The binder, an antibody Fv, covers a largely helical face of a recombinase-like domain-containing protein from Hyphomicrobiales. This surface combines hydrophobic side chains with charged ones near the target's C-terminus.

Target sequence: MSYSYPYLSPHQSRRHEPTQWQIELASAIESIFAKGAQTLDELVDGLNSSRVRPLDGGPWTADKYTKLMRELDA

Starting design: VH: EVQLEQSGAELMKPGASVKISCKATGYIFLAYPIEWIKQRPGHSLEWIGEIIPHSGETYYNEKVKGKVTFTADASSNTAYMQLSSLTSEDSAVYYCARDSILSKYWGQGTTLTVSS VL: DIELTQSPATLSVTPGDSVSLSCRASQSGSYLFHWYQQKSHESPRLLIKYISYRISGIPSRFSGSGSGTDFTLSINSVETEDFGVYFCQQKYGDTKTFGGGTKLDIK

All structures and outcomes here are computed predictions, not measurements. Numbering is sequential along each chain, rather than by an antibody scheme. Residues marked heavy or light are the binder's, and all others are the target's. Each trial is compared with the reference, the best design so far, beginning with the starting design.

## Trial 1: light Y53H

What does light Y53H, in CDR-L2, do to binding?

Prediction: Affinity is about the same, and the reference stays. Histidine rests against target Pro18 as tyrosine does, so either flat ring seems to serve.

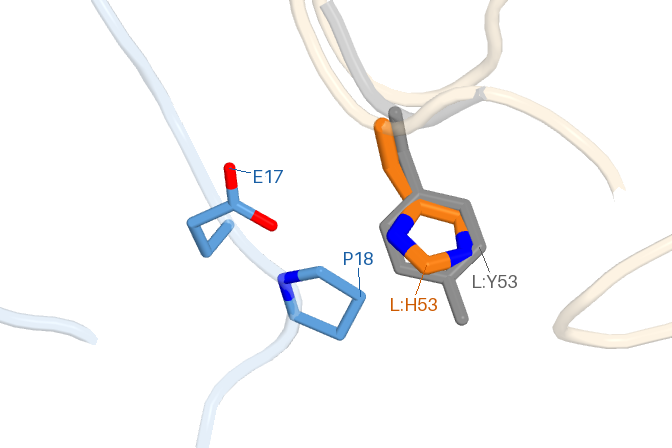
Light Y53H beside target Glu17 and Pro18, with the old side chain gray, the new one orange and target residues blue. Here and below, any dashes link polar atoms that lie close in one sampled model; only those that persist from model to model count as bonds in the text.

## Trial 2: heavy I52F/S100G

How does heavy I52F/S100G, spanning CDR-H2 and CDR-H3, compare?

Prediction: Computed binding hardly moves, so neither replacement is kept. Heavy Phe52 retains contact with Arg70 and reaches Thr66, while heavy position 100 only grazes Asp73 and Ala74 either way. Heavy Glu50 loses its salt bridge to Arg70, perhaps offsetting the added packing.

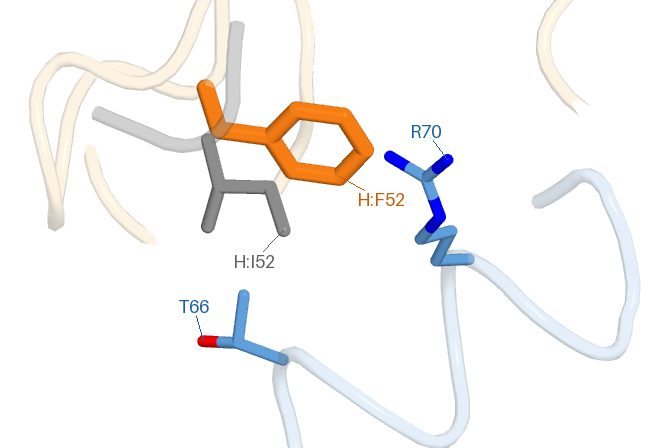
Heavy I52F with target Thr66 and Arg70.

## Trial 3: heavy I28V/light L32M

What follows from heavy I28V/light L32M, one replacement in each chain's first CDR?

Prediction: The variant is expected to bind about as well, and the reference stands. Heavy Val28 gives up Ala37 but still lies against Phe33, Gln38, Thr39 and Leu40. Light Met32 touches Leu72 as leucine does. Both replacements preserve hydrophobic character, which may explain the tolerance.

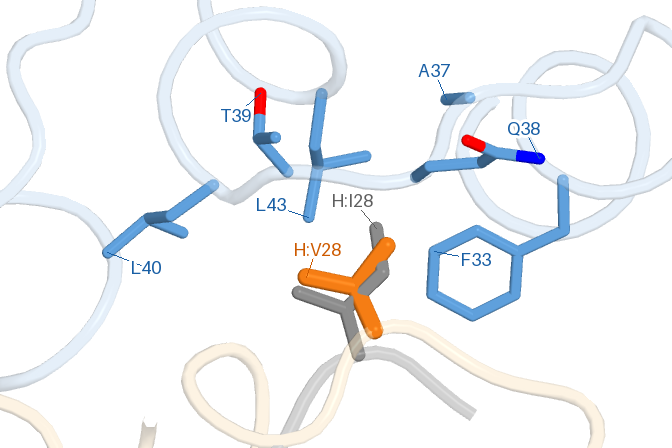
Heavy I28V with target Phe33, Ala37 to Leu40, and Leu43.

## Trial 4: light H34G

What happens when light H34G removes a CDR-L1 side chain?

Prediction: Affinity is essentially unchanged, and histidine stays. Its hydrogen bond to Asp73 disappears, and glycine makes no steady contact. That bond appears dispensable, possibly because Asp73 has another partner in light Lys96.

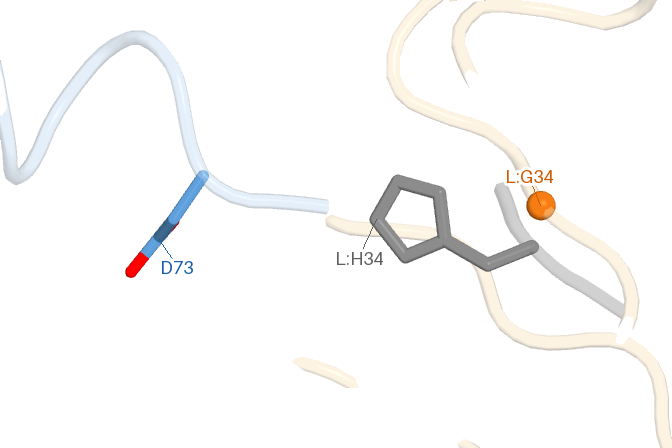
Light H34G with target Asp73.

## Trial 5: heavy D99S

How does heavy D99S, in CDR-H3, fare?

Prediction: Predicted affinity increases, and this variant becomes the reference. Heavy Asp99 sits against Asp73 and Ala74, placing two negative charges close together. Neutral serine keeps the Ala74 contact, and heavy Ile101 gains one with Met69. Relief of charge repulsion is the likely benefit.

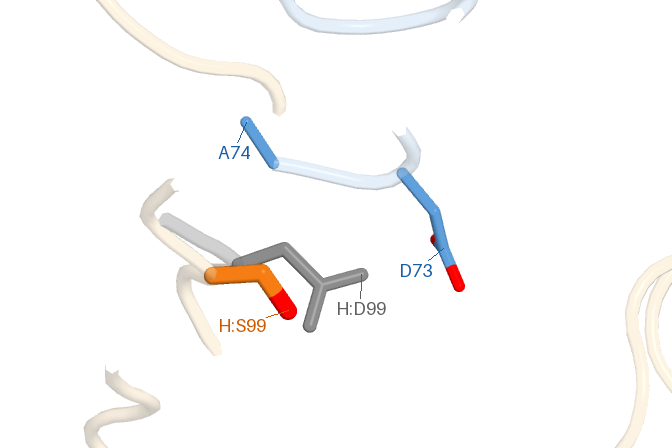
Heavy D99S with target Asp73 and Ala74.

## Trial 6: heavy Y32F

What is the effect of heavy Y32F, which removes a hydroxyl from CDR-H1?

Prediction: This is a better predicted binder and the new reference. Both rings pack against Phe33 and Met69, so the contacts alone do not explain the gain. Plausibly, these nonpolar neighbors suit a ring with no hydroxyl to strip of water.

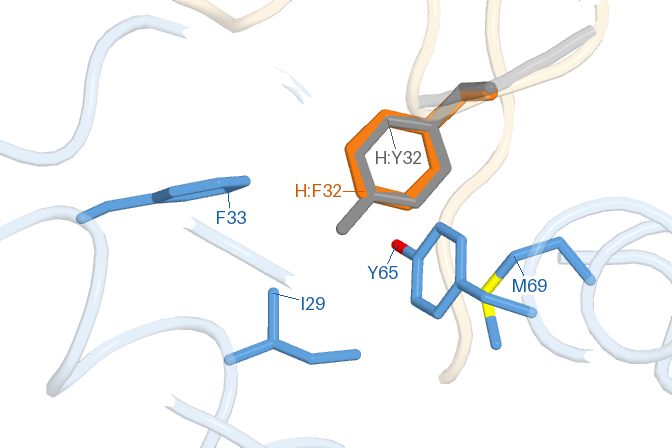
Heavy Y32F with target Ile29, Phe33, Tyr65 and Met69.

## Trial 7: heavy Y59L

Where does heavy Y59L, in CDR-H2, leave the design?

Prediction: It is computed to be roughly neutral and is not adopted. Leucine takes over tyrosine's packing against Arg70, which gains a backbone hydrogen bond from heavy Glu57 and loses one from light Asp94. An aromatic ring seems optional here.

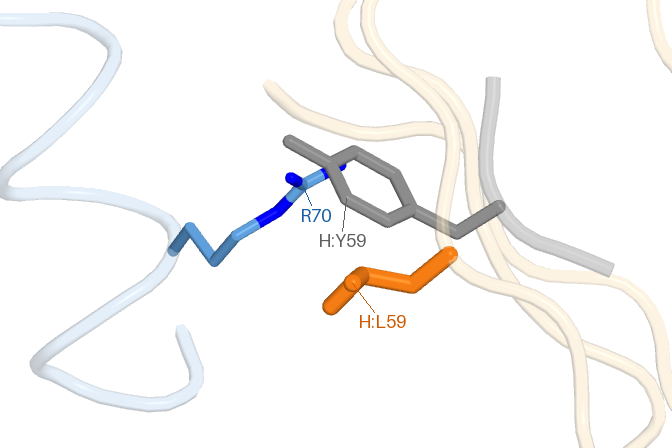
Heavy Y59L with target Arg70.

## Trial 8: heavy L30E/light L32K

What comes of heavy L30E/light L32K, which puts a charge in each chain's first CDR?

Prediction: The pair is computed to be favorable, and both replacements enter the reference. Heavy Glu30 touches Leu40 as leucine does. Light Lys32 trades leucine's contact with Asp73 for a hydrogen bond to the Glu71 backbone, while heavy His54 loses its bond to Asp63. Lysine may suit this acidic stretch, but neither replacement is tested alone, so the credit cannot be assigned.

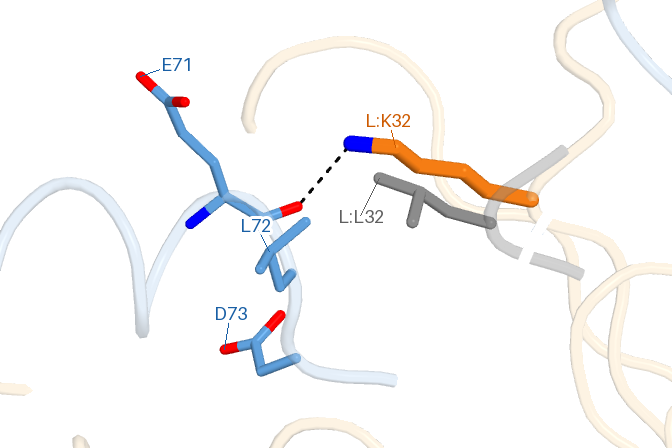
Light L32K with target Glu71, Leu72 and Asp73.

## Trial 9: heavy A31V

How does the design respond to heavy A31V in CDR-H1?

Prediction: Predicted affinity is much lower, so alanine stays. Heavy Ala31 packs against Tyr65 and hydrogen-bonds to it through its own backbone. Valine keeps both interactions and adds Phe33, Leu40 and Leu43. The extra contacts may reflect crowding in a space suited to a methyl group.

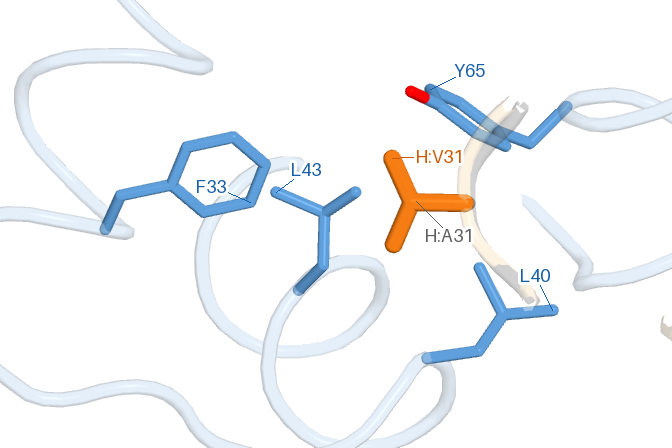
Heavy A31V with target Phe33, Leu40, Leu43 and Tyr65.

## Trial 10: heavy A31H/Y59L

What does heavy A31H/Y59L do across CDR-H1 and CDR-H2?

Prediction: The variant is expected to be a far weaker binder and is set aside. Its placement on the target is too uncertain to read contacts from. Heavy Y59L is neutral on an earlier reference, so a bulky histidine replacing the alanine beside Tyr65 is the likelier cause.

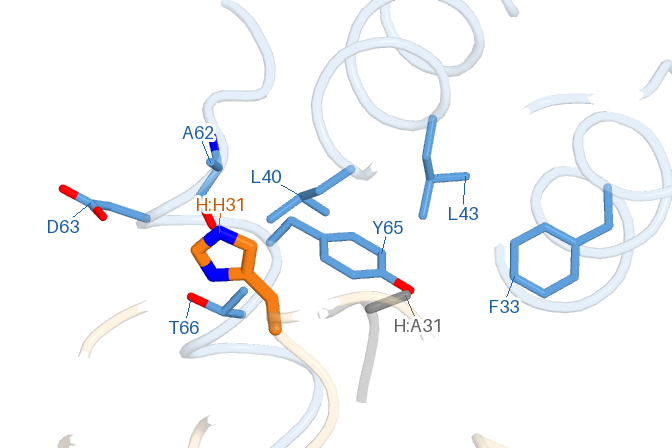
Heavy A31H laid onto the earlier design's pose, with target Phe33, Leu40, Leu43, Ala62, Asp63, Tyr65 and Thr66.

## Trial 11: heavy A31I

And what about heavy A31I?

Prediction: It is a poorer predicted binder, and the reference holds. Isoleucine keeps the Tyr65 interactions and reaches Leu40 and Leu43, but heavy Phe32 loses contact with Phe33. Crowding again seems plausible, though size alone cannot explain why isoleucine costs less than valine.

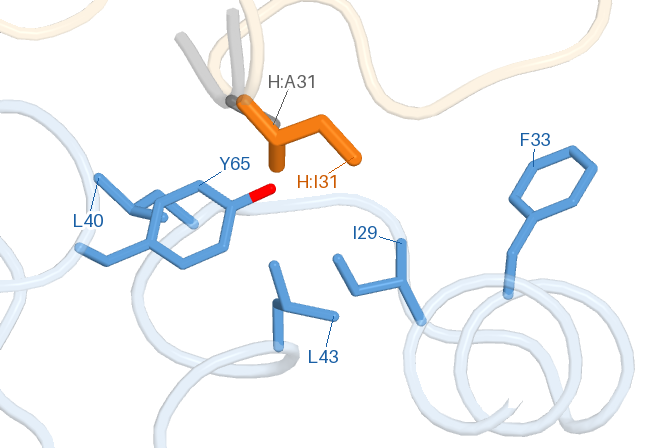
Heavy A31I with target Ile29, Phe33, Leu40, Leu43 and Tyr65.

## Trial 12: light K49F

What does light K49F, a framework replacement, bring?

Prediction: Predicted affinity decreases, and lysine is retained. Light Lys49 touches Ala74 and hydrogen-bonds to the Leu72 backbone. Phenylalanine preserves only the packing, and light Tyr50 also loses its bond to Leu72. The backbone oxygen there probably needs a donor, which phenylalanine's side chain lacks.

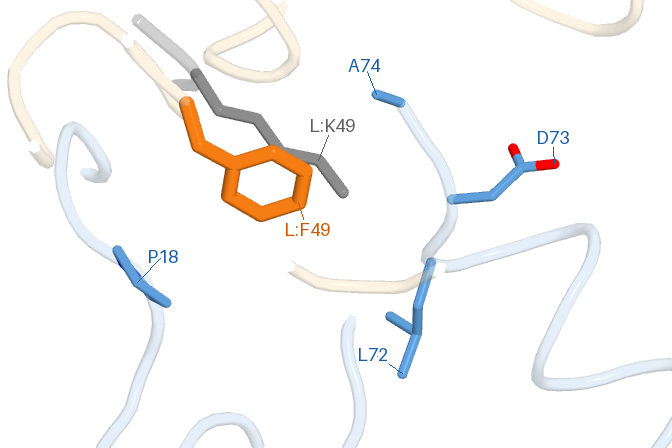
Light K49F with target Pro18, Leu72, Asp73 and Ala74.

## Trial 13: light K49R

How does light K49R compare at the same position?

Prediction: Expected binding is about level with the reference, which stays. Arginine preserves both the Leu72 hydrogen bond and the Ala74 contact. Light Tyr50 loses its bond here too, suggesting that the positive donor at light position 49 matters more.

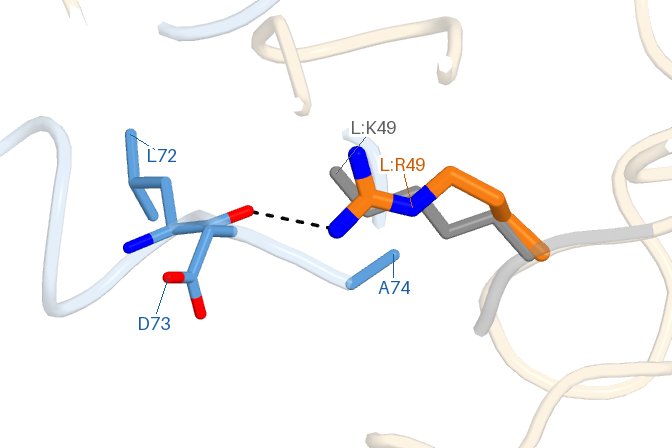
Light K49R with target Leu72, Asp73 and Ala74.

## Trial 14: heavy I28N

What results from heavy I28N in CDR-H1?

Prediction: It is computed to be strongly unfavorable and is dropped. Isoleucine lies against Phe33, Ala37, Gln38 and Thr39. Asparagine packs against only Phe33 and Thr39, while hydrogen-bonding to the backbones of Gln38 and Leu40. Those bonds apparently do not repay the lost hydrophobic packing.

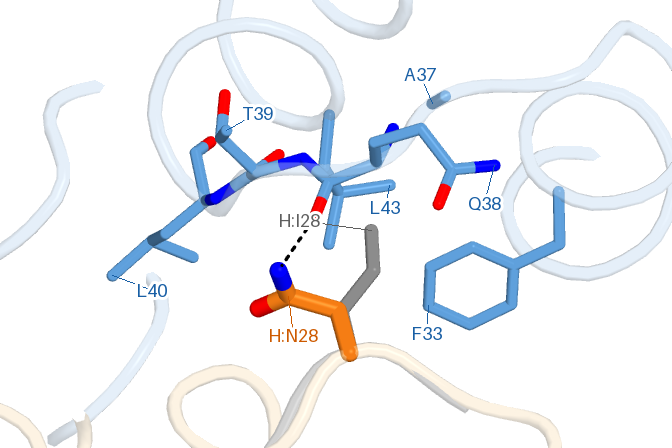
Heavy I28N with target Phe33, Ala37 to Leu40, and Leu43.

## Trial 15: heavy I28D

How does heavy I28D, with its negative charge, fare?

Prediction: Predicted affinity is far lower, so isoleucine stays. Aspartate touches Phe33, Gln38, Thr39 and Leu40 and hydrogen-bonds to the Leu40 backbone. Valine touches the same residues without apparent cost in trial 3, so the likely problem is shielding a polar group from water.

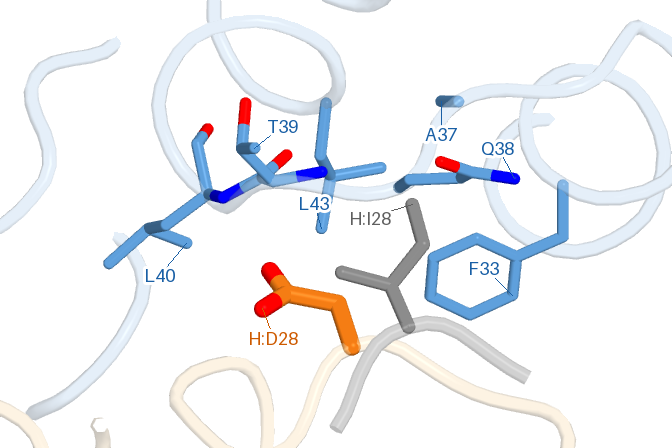
Heavy I28D with target Phe33, Ala37 to Leu40, and Leu43.

## Trial 16: heavy F32G

What happens with heavy F32G in CDR-H1?

Prediction: The variant is expected to be a weaker binder, leaving the reference in place. The ring's packing against Phe33 and Met69 gives way to glancing contact with Thr66 and Met69, and heavy Ala31 loses its hold on Tyr65. The ring probably both fills this site and steadies the loop.

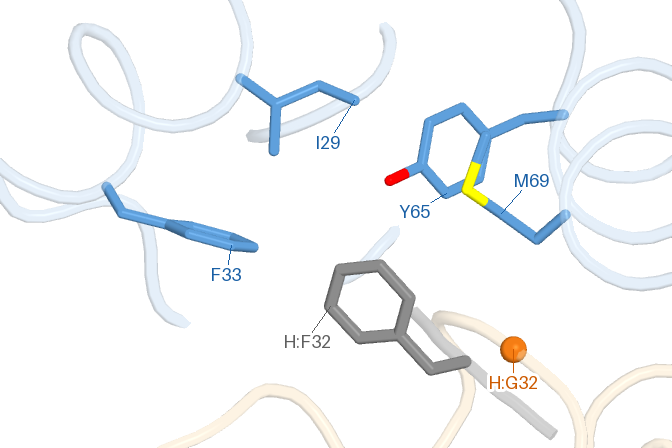
Heavy F32G with target Ile29, Phe33, Tyr65 and Met69.

## What the target wants

The best design is the reference from trial 8, carrying heavy L30E/Y32F/D99S and light L32K. It is a far better predicted binder than the start, with a confidently modelled interface.

Final design: VH: EVQLEQSGAELMKPGASVKISCKATGYIFEAFPIEWIKQRPGHSLEWIGEIIPHSGETYYNEKVKGKVTFTADASSNTAYMQLSSLTSEDSAVYYCARSSILSKYWGQGTTLTVSS VL: DIELTQSPATLSVTPGDSVSLSCRASQSGSYKFHWYQQKSHESPRLLIKYISYRISGIPSRFSGSGSGTDFTLSINSVETEDFGVYFCQQKYGDTKTFGGGTKLDIK

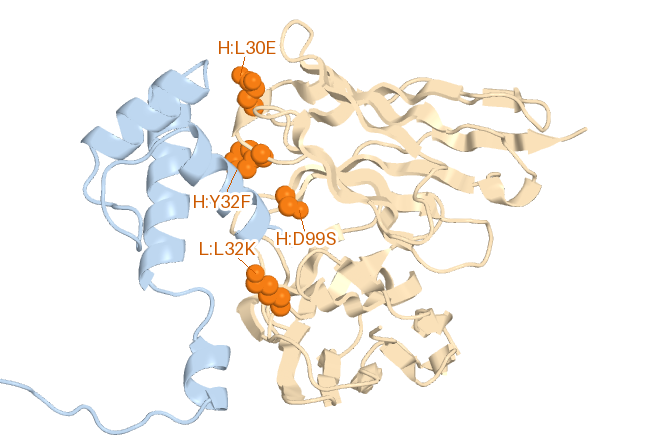
The final complex, with the target pale blue, the binder pale orange and side chains that differ from the start as orange spheres.

On the hydrophobic patch around target Phe33, Tyr65 and Met69, the predictions favor a branched nonpolar side chain at heavy position 28, a small alanine at heavy 31 and phenylalanine at heavy 32. Heavy Ile101 and Leu102, never varied, add packing around Ala26.

Near the target's C-terminus, they favor neutral serine at heavy 99 and lysine or arginine at light 49. Light Lys32 is supported only together with heavy Glu30. Untested salt bridges complete this region: heavy Glu50 and light Asp94 pair with Arg70, and light Lys91 and Lys96 with Asp73.

The predictions argue against polar side chains at heavy 28, extra bulk at heavy 31, losing the ring at heavy 32, aspartate at heavy 99 and losing the donor at light 49.